The surface that the binder covers is a mostly greasy patch with polar edges, formed by strands, a short helical stretch and the loops beside them. It belongs to a VOC family protein from Bacteria, and the binder is a nanobody, a single antibody domain that reaches its target mainly through three loops, CDR1, CDR2 and CDR3. Residues are counted sequentially along each chain shown.

Target sequence: MLDHTGIGVADVARSAAFYDAALGALGLRRVMQLPEDLGTDGIGYGRDHPIFWIDRFHPHSVKQHTAFAARSRAEVDAFHAAAMAAGGTDNGAPGLRSPATGYPQGYYAAFVLDPDGNNMEAVFRG

Starting nanobody, the first template: QVQLQESGGGLVQAGGSLRLSCAASGNTSSIDYTGWYRQAPGKEREFVAGILFGNTYYADSVKGRFTISRDNAKNTVYLQMNSLKPEDTAVYYCAAFSFETKTTYWGQGTQVTVSS

A model of the two together, with the target as the first chain:
């Protein structure tokens, strides 16, 4: 089972503005961040422990895909709205995905590109 | 409480090597991050290398020349500095951080001087 993952981003402050909003809509917050005087720019998002990290020490990721489990369709809607308001690029408005294109029945999801072009998804499987 | 002590600084010719040590004492099991920083005269302190949860990080100016490593049995973090340049001349500081106590600890620094 995946315990945590992370990506390198080109500009942690810009990406943090996006991820604070997008992941905040899913109930995730910065649960670990190194203090600014250390200048290392790593941020871990989660509820109790970090499950998703951004940093700028690794080469920044492009076209990476991560899907976060949402707890309701309303959270999926809020994720998309918050991410769009925080500078994300629309990559699939909230809605049911079709079994005809390979999705399971009841797959409710939204997709937004982060500032580096990574495809971030929230999904509720009813 | 954690105390950090740097050692291994000195004078070295360009192209040479030094190994810095950062020995930690006290409640060292709470340390999550250890890093090396440097400050040249008239400049701001800058990040050199760090280790967090087993992952290593490097400033662009030192990649391929410096290596950070940890010896858990000795509670010591090392900075192996190879292919040294006069531009690497600085006071090198060790820093540590604990997420548990939200406390940053700094060493006193060790001078590295690289002559041309």
């Amino acid at each position: 089972m995946l315990d945590h993952t992370g990506i390198g981003v080109a500009d942690v402050a810009r990406s943090a503005a996006f991820y604070d909003a997008a992941l905040g809509a899913l109930g995730l917050r910065r649960v670990m961040q190194l203090p600014e005087d250390l200048g290392t720019d790593g941020i871990g998002y989660g509820r109790d422990h970090p499950i998703f990290w951004i940093d700028r020490f690794h080469p920044h990721s492009v076209k990476q895909h991560t899907a976060f489990a949402a707890r309701s369709r309303a959270e999926v809607d809020a994720f998309h709205a918050a991410a769009m308001a925080a500078g994300g690029t629309d990559n699939g408005a909230p809605g049911l995905r079709s079994p005809a294109t390979g999705y399971p029945q009841g797959y409710y999801a939204a997709f937004v590109l982060d500032p580096d072009g990574n495809n971030m998804e929230a999904v509720f499987r009813g | 409480q954690v105390q950090l002590q740097e050692s291994g600084g000195g004078l070295v010719q360009a192209g040479g090597s030094l190994r810095l040590s950062c020995a930690a004492s006290g409640n060292t099991s709470s340390i999550d991050y250890t890093g090396w920083y440097r400050q040249a005269p008239g400049k701001e302190r800058e990040f050199v290398a760090g280790i967090l949860f087993g992952n290593t990080y490097y400033a662009d100016s030192v990649k391929g020349r410096f290596t950070i490593s940890r010896d858990n049995a000795k509670n010591t973090v090392y900075l192996q500095m190879n292919s040294l340049k006069p531009e690497d001349t600085a006071v090198y500081y060790c820093a540590a951080f604990s997420f548990e106590t939200k406390t940053t600890y700094w060493g006193q620094g060790t001078q590295v001087t690289v002559s041309s």

On the target, L34, P35, L38 and F57 supply much of the greasy surface, with M32 and W53 on neighboring strands and T40, R56 and H58 in loops. In the starting model, the binder's Y33 (CDR1) packs on target L34, L38 and T40. Its CDR2 places F53 against target M32 and W53, and Y57 against target F57 and H58. Its CDR3 places F97 on target L34, P35 and L38, F99 on target M32 and L34, and T104 on target L38. From the framework, F47 packs on target T40 and F57, W106 packs on target L38, and the Y37 side chain both packs on L38 and hydrogen-bonds to its backbone.

All structures and binding effects here come from calculation; none was measured in a laboratory.

## Round 1: Y33E, Y57F, F99N

Problem: What happens when three aromatic binder residues change at once, Y33E in CDR1, Y57F in CDR2 and F99N in CDR3?

Solution: The triple variant is predicted to bind more weakly than the template, which stays unchanged. Y33 and F99 both rest on target L34, and Y57 covers target F57 and H58. The model finds no dependable placement for the variant, so its new contacts cannot be read. A charge and a polar amide facing greasy surface probably hurt, but the three effects cannot be separated.

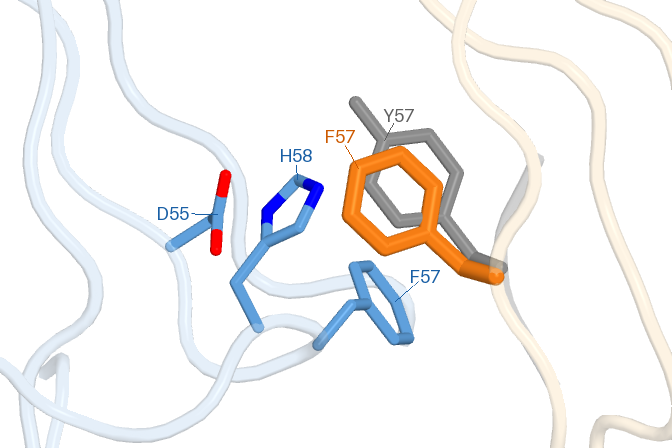
Close-up of Y57F laid onto the earlier design's pose, with the old side chain gray, the new one orange and target residues D55, F57 and H58 blue. Only one of the repeated predictions is pictured each time, with dashes for its possible hydrogen bonds; only those that persist from model to model count as bonds in the text.

## Round 2: Y33F, K102L

Problem: Can the binder do without the hydroxyl of Y33 in CDR1 (Y33F) while a CDR3 lysine becomes greasy (K102L)?

Solution: The pair ranks lower, and the template stands. Y33 packs on target L34, L38 and T40, whereas K102 has no steady contact with the target. Phenylalanine keeps the aromatic ring, so lost packing is not an obvious cause. With the variant's pose unresolved, the contacts do not explain the result.

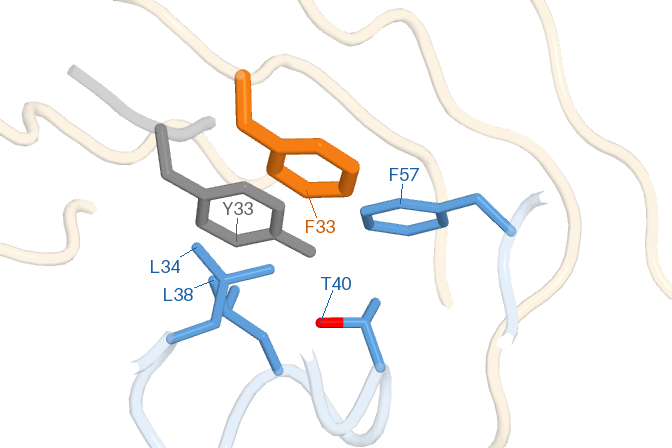
Close-up of Y33F with target residues L34, L38, T40 and F57.

## Round 3: F97W, F99M

Problem: In CDR3, does a larger ring at position 97 (F97W) work alongside a flexible, unringed side chain at position 99 (F99M)?

Solution: This combination is computed to be unfavorable, so neither substitution is carried forward. F97 packs on target L34, P35 and L38, and F99 on target M32 and L34. Both replacements are still greasy, which suggests that size and shape matter here as well as greasiness. No trustworthy pose emerges to show which one does the damage.

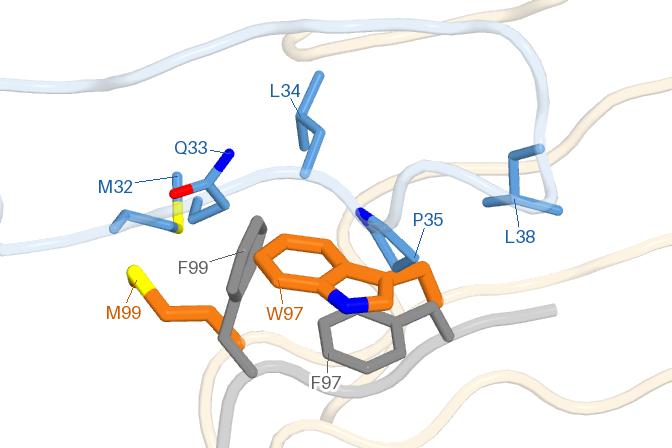
Close-up of F97W and F99M with target residues M32, Q33, L34, P35 and L38.

## Round 4: L52S

Problem: What does a small polar side chain do in place of leucine at CDR2 position 52?

Solution: L52S, tested alone, is predicted to bind more weakly, and the template keeps its leucine. That leucine only grazes target L34, so the contacts account for little of the loss. Exchanging a greasy side chain for a polar one may be part of it, but the variant's own contacts remain uncertain.

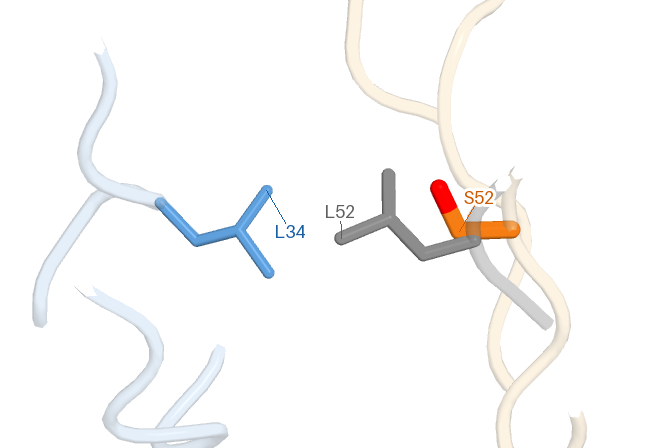
Close-up of L52S laid onto the earlier design's pose, with target residue L34.

## Round 5: F97L

Problem: Position 97 in CDR3 comes up again, this time by itself. Is leucine enough where phenylalanine sits?

Solution: It ranks lower than the template, which is kept. F97 spreads over target L34, P35 and L38. Leucine is greasy too, but smaller and without a ring, so it likely covers less of this surface. The model does not settle the new pose well enough to confirm that.

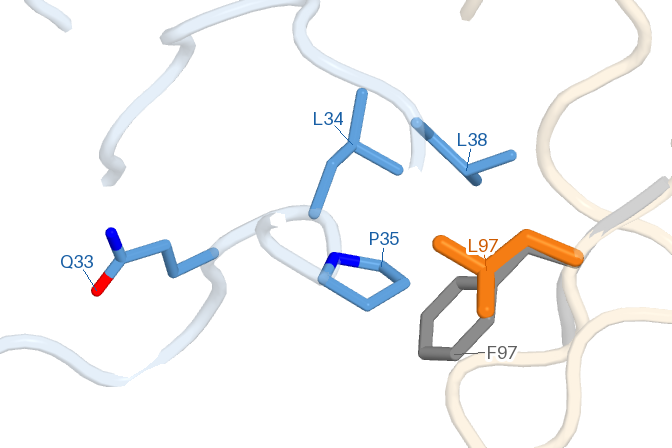
Close-up of F97L laid onto the earlier design's pose, with target residues Q33, L34, P35 and L38.

## Round 6: F53D, K102D

Problem: How does the template respond to two new acids, F53D in CDR2 and K102D in CDR3?

Solution: The double variant is computed to be unfavorable and is set aside. F53 packs on target M32 and W53, while K102 makes no steady contact. A negative charge is a poor substitute for a ring against those greasy side chains, which probably contributes. Because K102D is also present and the pose is unclear, F53D cannot take all the blame.

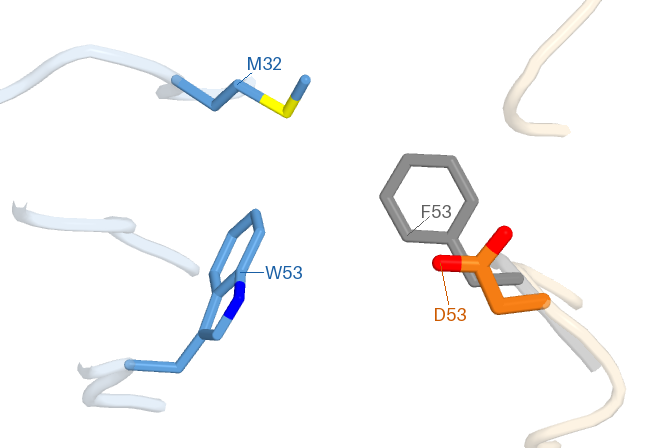
Close-up of F53D laid onto the earlier design's pose, with target residues M32 and W53.

## Round 7: Y57M, F99K, T104H

Problem: What follows from a joint change of Y57M in CDR2 with F99K and T104H in CDR3?

Solution: The trio is predicted to bind more weakly, leaving the template as it was. All three original residues touch the target: Y57 on F57 and H58, F99 on M32 and L34, and T104 on L38. Lysine's charge is a likely misfit on the greasy ground under F99. The replacement contacts are not reliably modelled, and the round does not judge methionine on its own.

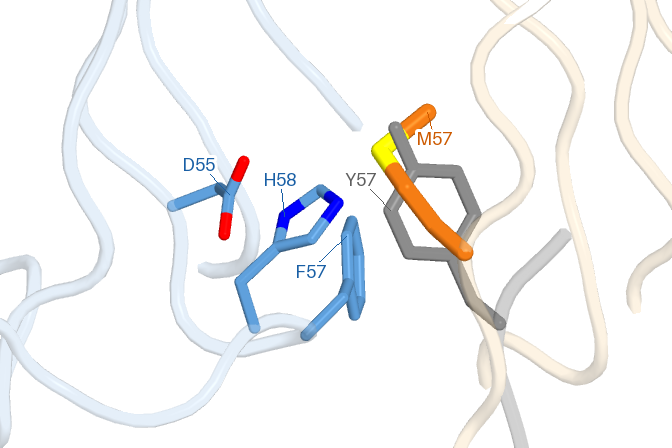
Close-up of Y57M with target residues D55, F57 and H58.

## Round 8: Y57L

Problem: What if leucine alone replaces the tyrosine at CDR2 position 57?

Solution: Y57L is predicted to bind more tightly, and it becomes part of the template. Y57 packs on target F57 and H58; L57 gives up H58 but packs on T40, R56 and F57. The neighboring binder residue N55 also gains packing on target F57. A compact, greasy side chain appears to suit this spot, and here the credit belongs to a single substitution.

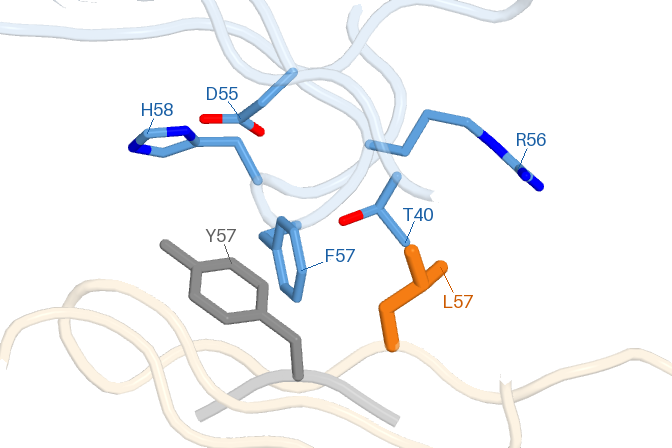
Close-up of Y57L with target residues T40, D55, R56, F57 and H58.

## Round 9: Y33F, T34A, F53E

Problem: With L57 in place, how do Y33F and T34A in CDR1 combine with F53E in CDR2?

Solution: Together they rank lower, and the template holds. F33 packs on the same target residues as Y33, namely L34, L38 and F57, and position 34 has no steady contact before or after. F53, however, packs on target W53, and E53 loses that contact. L57 also loses its packing on target T40. The charged replacement at 53 is the likelier weak point, though the round does not isolate it.

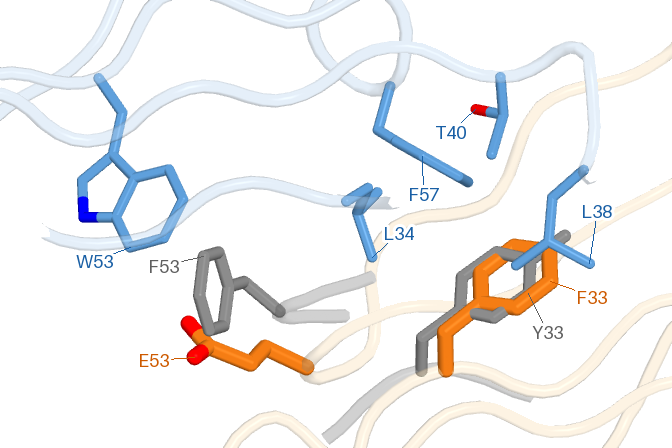
Close-up of Y33F and F53E with target residues L34, L38, T40, W53 and F57.

## Round 10: Y33F, F53G, E100R

Problem: What if position 53 loses its side chain altogether (F53G), with Y33F in CDR1 and E100R in CDR3?

Solution: The set ranks far lower, and nothing is carried forward. In the template, Y33 packs on target L34, L38 and F57, F53 packs on target W53, and E100 has no steady contact. Glycine cannot replace the ring's packing, which is a plausible part of the large loss. The variant has no reliable pose, so the shares of the three remain unknown.

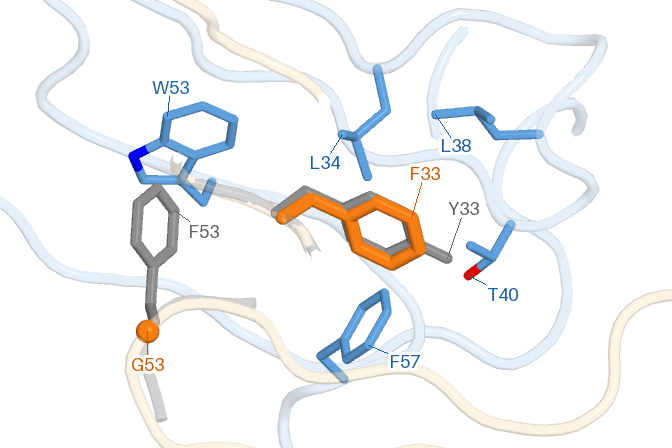
Close-up of Y33F and F53G with target residues L34, L38, T40, W53 and F57.

## Round 11: Y33L, N55G

Problem: Can the binder trade the CDR1 ring for leucine (Y33L) while CDR2 position 55 becomes glycine (N55G)?

Solution: The pair is computed to be favorable, and both substitutions enter the template. L33 keeps target L34 and F57 but drops L38. G55 only skims target F57 and H58, where N55 packs on F57. In exchange, the binder's F53 backbone hydrogen-bonds to target H58, and T56 forms a backbone-to-backbone hydrogen bond with target F57. Glycine's small size may let the loop sit closer, but the two effects are not separated.

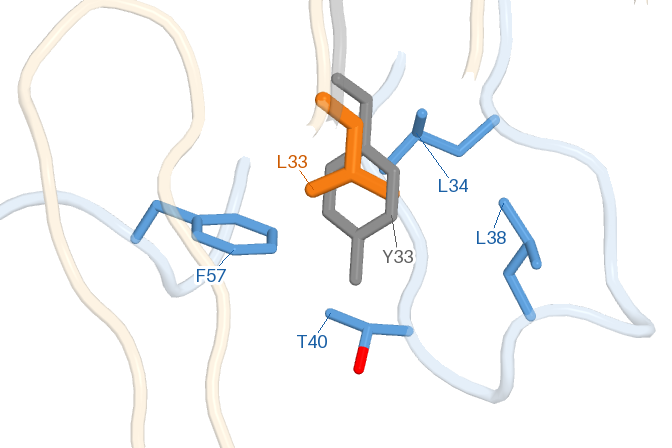
Close-up of Y33L with target residues L34, L38, T40 and F57.

## Round 12: L33Y, T34S, K102N

Problem: What does tyrosine do back at CDR1 position 33 (L33Y), now beside G55 and together with T34S and K102N?

Solution: This triple variant is predicted to bind more tightly, and all three changes join the template. L33 packs on target L34 and F57, while Y33 reaches L34, L38, T40 and F57. Positions 34 and 102 have no steady contact before or after. The broader reach of tyrosine is the visible gain, though the other two may also contribute.

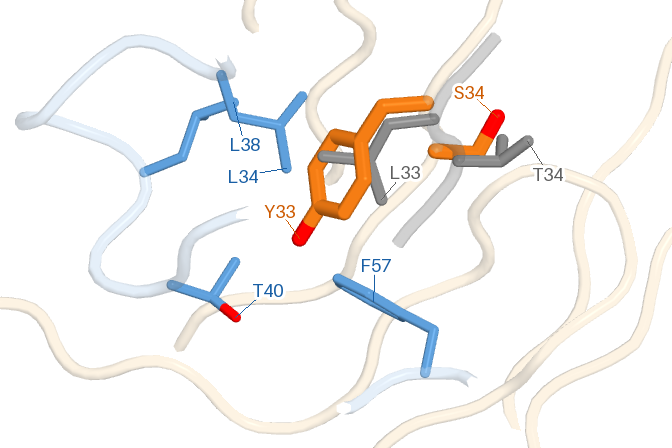
Close-up of L33Y and T34S with target residues L34, L38, T40 and F57.

## Round 13: G50L

Problem: Is there room for a leucine side chain at CDR2 position 50, where the template has glycine?

Solution: G50L alone is predicted to bind far more weakly, so the glycine stays. G50 makes only a slight contact with target F57. Adding bulk probably crowds the interface, but the model gives no dependable picture of L50.

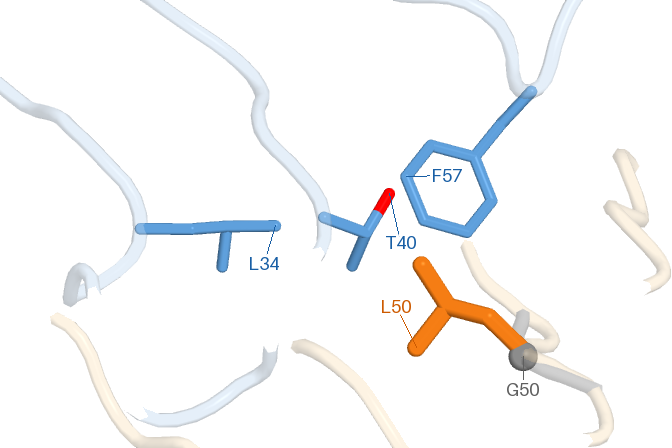
Close-up of G50L laid onto the earlier design's pose, with target residues L34, T40 and F57.

## Round 14: G55S

Problem: How does CDR2 respond if G55 gains the small, polar side chain of serine?

Solution: This single substitution is computed to be strongly unfavorable, and the template keeps G55. S55 actually packs on target F57, which G55 only brushes. Yet the F53 backbone hydrogen bond to target H58 disappears, as does the backbone pairing of T56 with target F57. Losing those bonds plausibly outweighs the extra packing.

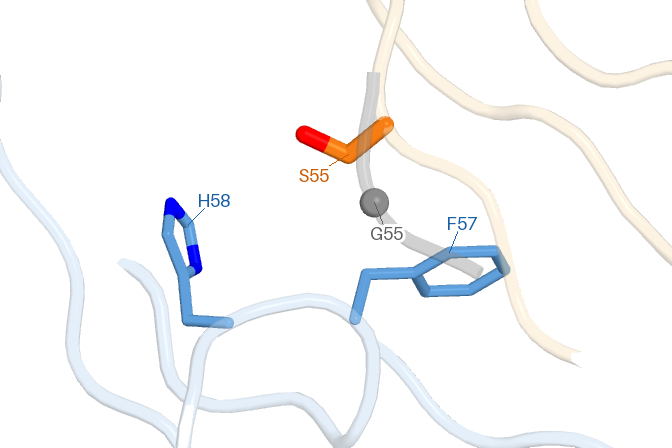
Close-up of G55S with target residues F57 and H58.

## Round 15: L57F

Problem: Does an aromatic ring serve at CDR2 position 57 now that the surrounding residues have changed?

Solution: L57F ranks far lower, and leucine remains in the template. L57 packs on target R56 and F57, while the binder's new F57 keeps only target F57. Binder residues Y33 and L52 also stop packing on target F57, and the F53 backbone loses its hydrogen bond to target H58. New packing of F53 on target M32 and T104 on target L38 does not make up for this. The larger ring probably disturbs its neighbors.

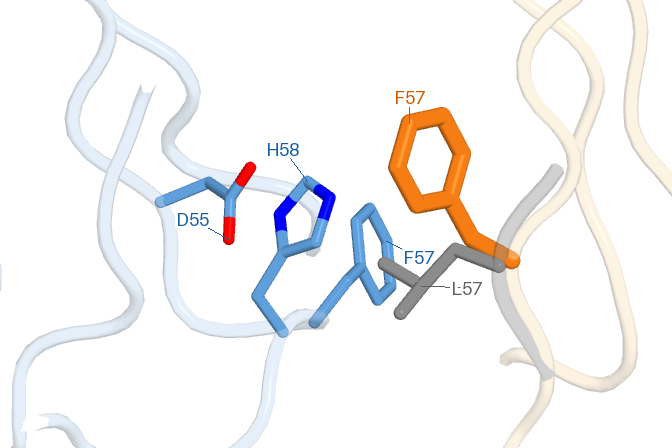
Close-up of L57F, with the old binder laid onto the new pose and target residues D55, F57 and H58.

## Round 16: Y33W, G54P, F99Y

Problem: What is the effect of Y33W in CDR1, G54P in CDR2 and F99Y in CDR3 together?

Solution: The combination is predicted to bind far more weakly, and the template does not change. Y33 packs on target L34, L38, T40 and F57, F99 on target M32, Q33, L34 and W53, and G54 lightly touches H58. Proline is rigid and may strain the loop, but no clear pose supports blaming it over the other two.

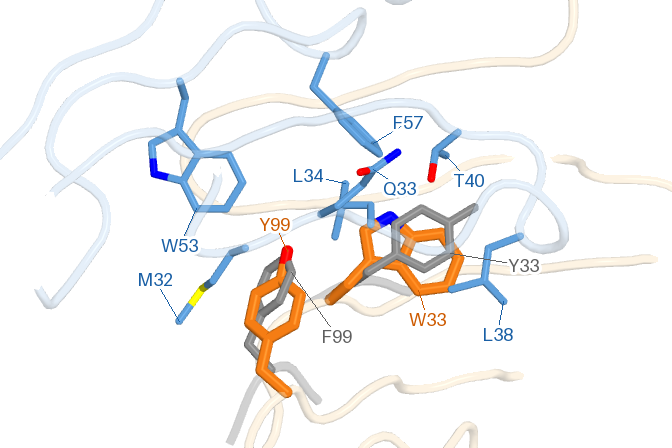
Close-up of Y33W and F99Y with target residues M32, Q33, L34, L38, T40, W53 and F57.

## The design that remains

The last template is the best design overall, and it ranks far higher than the start. It differs by T34S, N55G, Y57L and K102N; position 33 is tyrosine again.

Final design: QVQLQESGGGLVQAGGSLRLSCAASGNTSSIDYSGWYRQAPGKEREFVAGILFGGTLYADSVKGRFTISRDNAKNTVYLQMNSLKPEDTAVYYCAAFSFETNTTYWGQGTQVTVSS

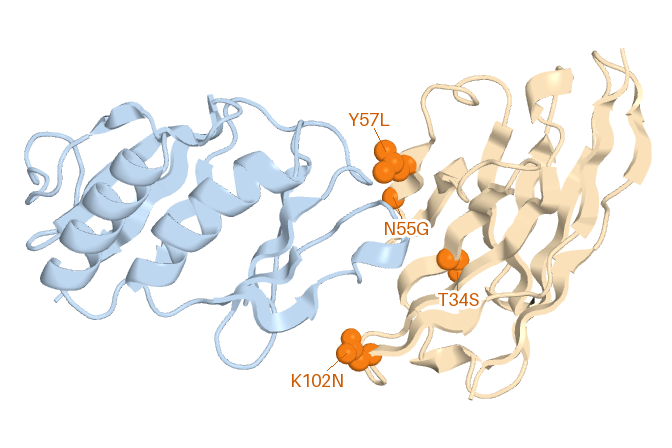
The whole final complex, with the target pale blue, the binder pale orange and the side chains that differ from the start shown as orange spheres.

## What this target wants from a binder

The predictions favor a greasy, well-shaped binder surface over target L34, L38, W53 and F57. At position 33, tyrosine has the broadest contacts; leucine is tolerated in one improving pair, while glutamate, phenylalanine and tryptophan appear only in losing combinations. At 97, phenylalanine is favored: leucine alone is worse, and tryptophan fails in company. Phenylalanine also looks best at 53 and 99, although every alternative there was tried alongside other changes.

CDR2 calls for finer fitting. Position 57 favors leucine, since the single exchanges with tyrosine and phenylalanine both point that way. Position 52 favors leucine over serine. Glycine is favored at 50 over leucine and at 55 over serine, and G55 accompanies the backbone hydrogen bonds made by F53 and T56. Y37 and W106, both on target L38, were never varied, so their value is inferred from contacts alone.

What the predictions advise against is charge at 33, 53 or 99, with some doubt because those changes came in groups, and added side chains at 50 or 55. Positions 34 and 102 lack steady contacts, so the benefit of S34 and N102 remains unproven even within the calculations.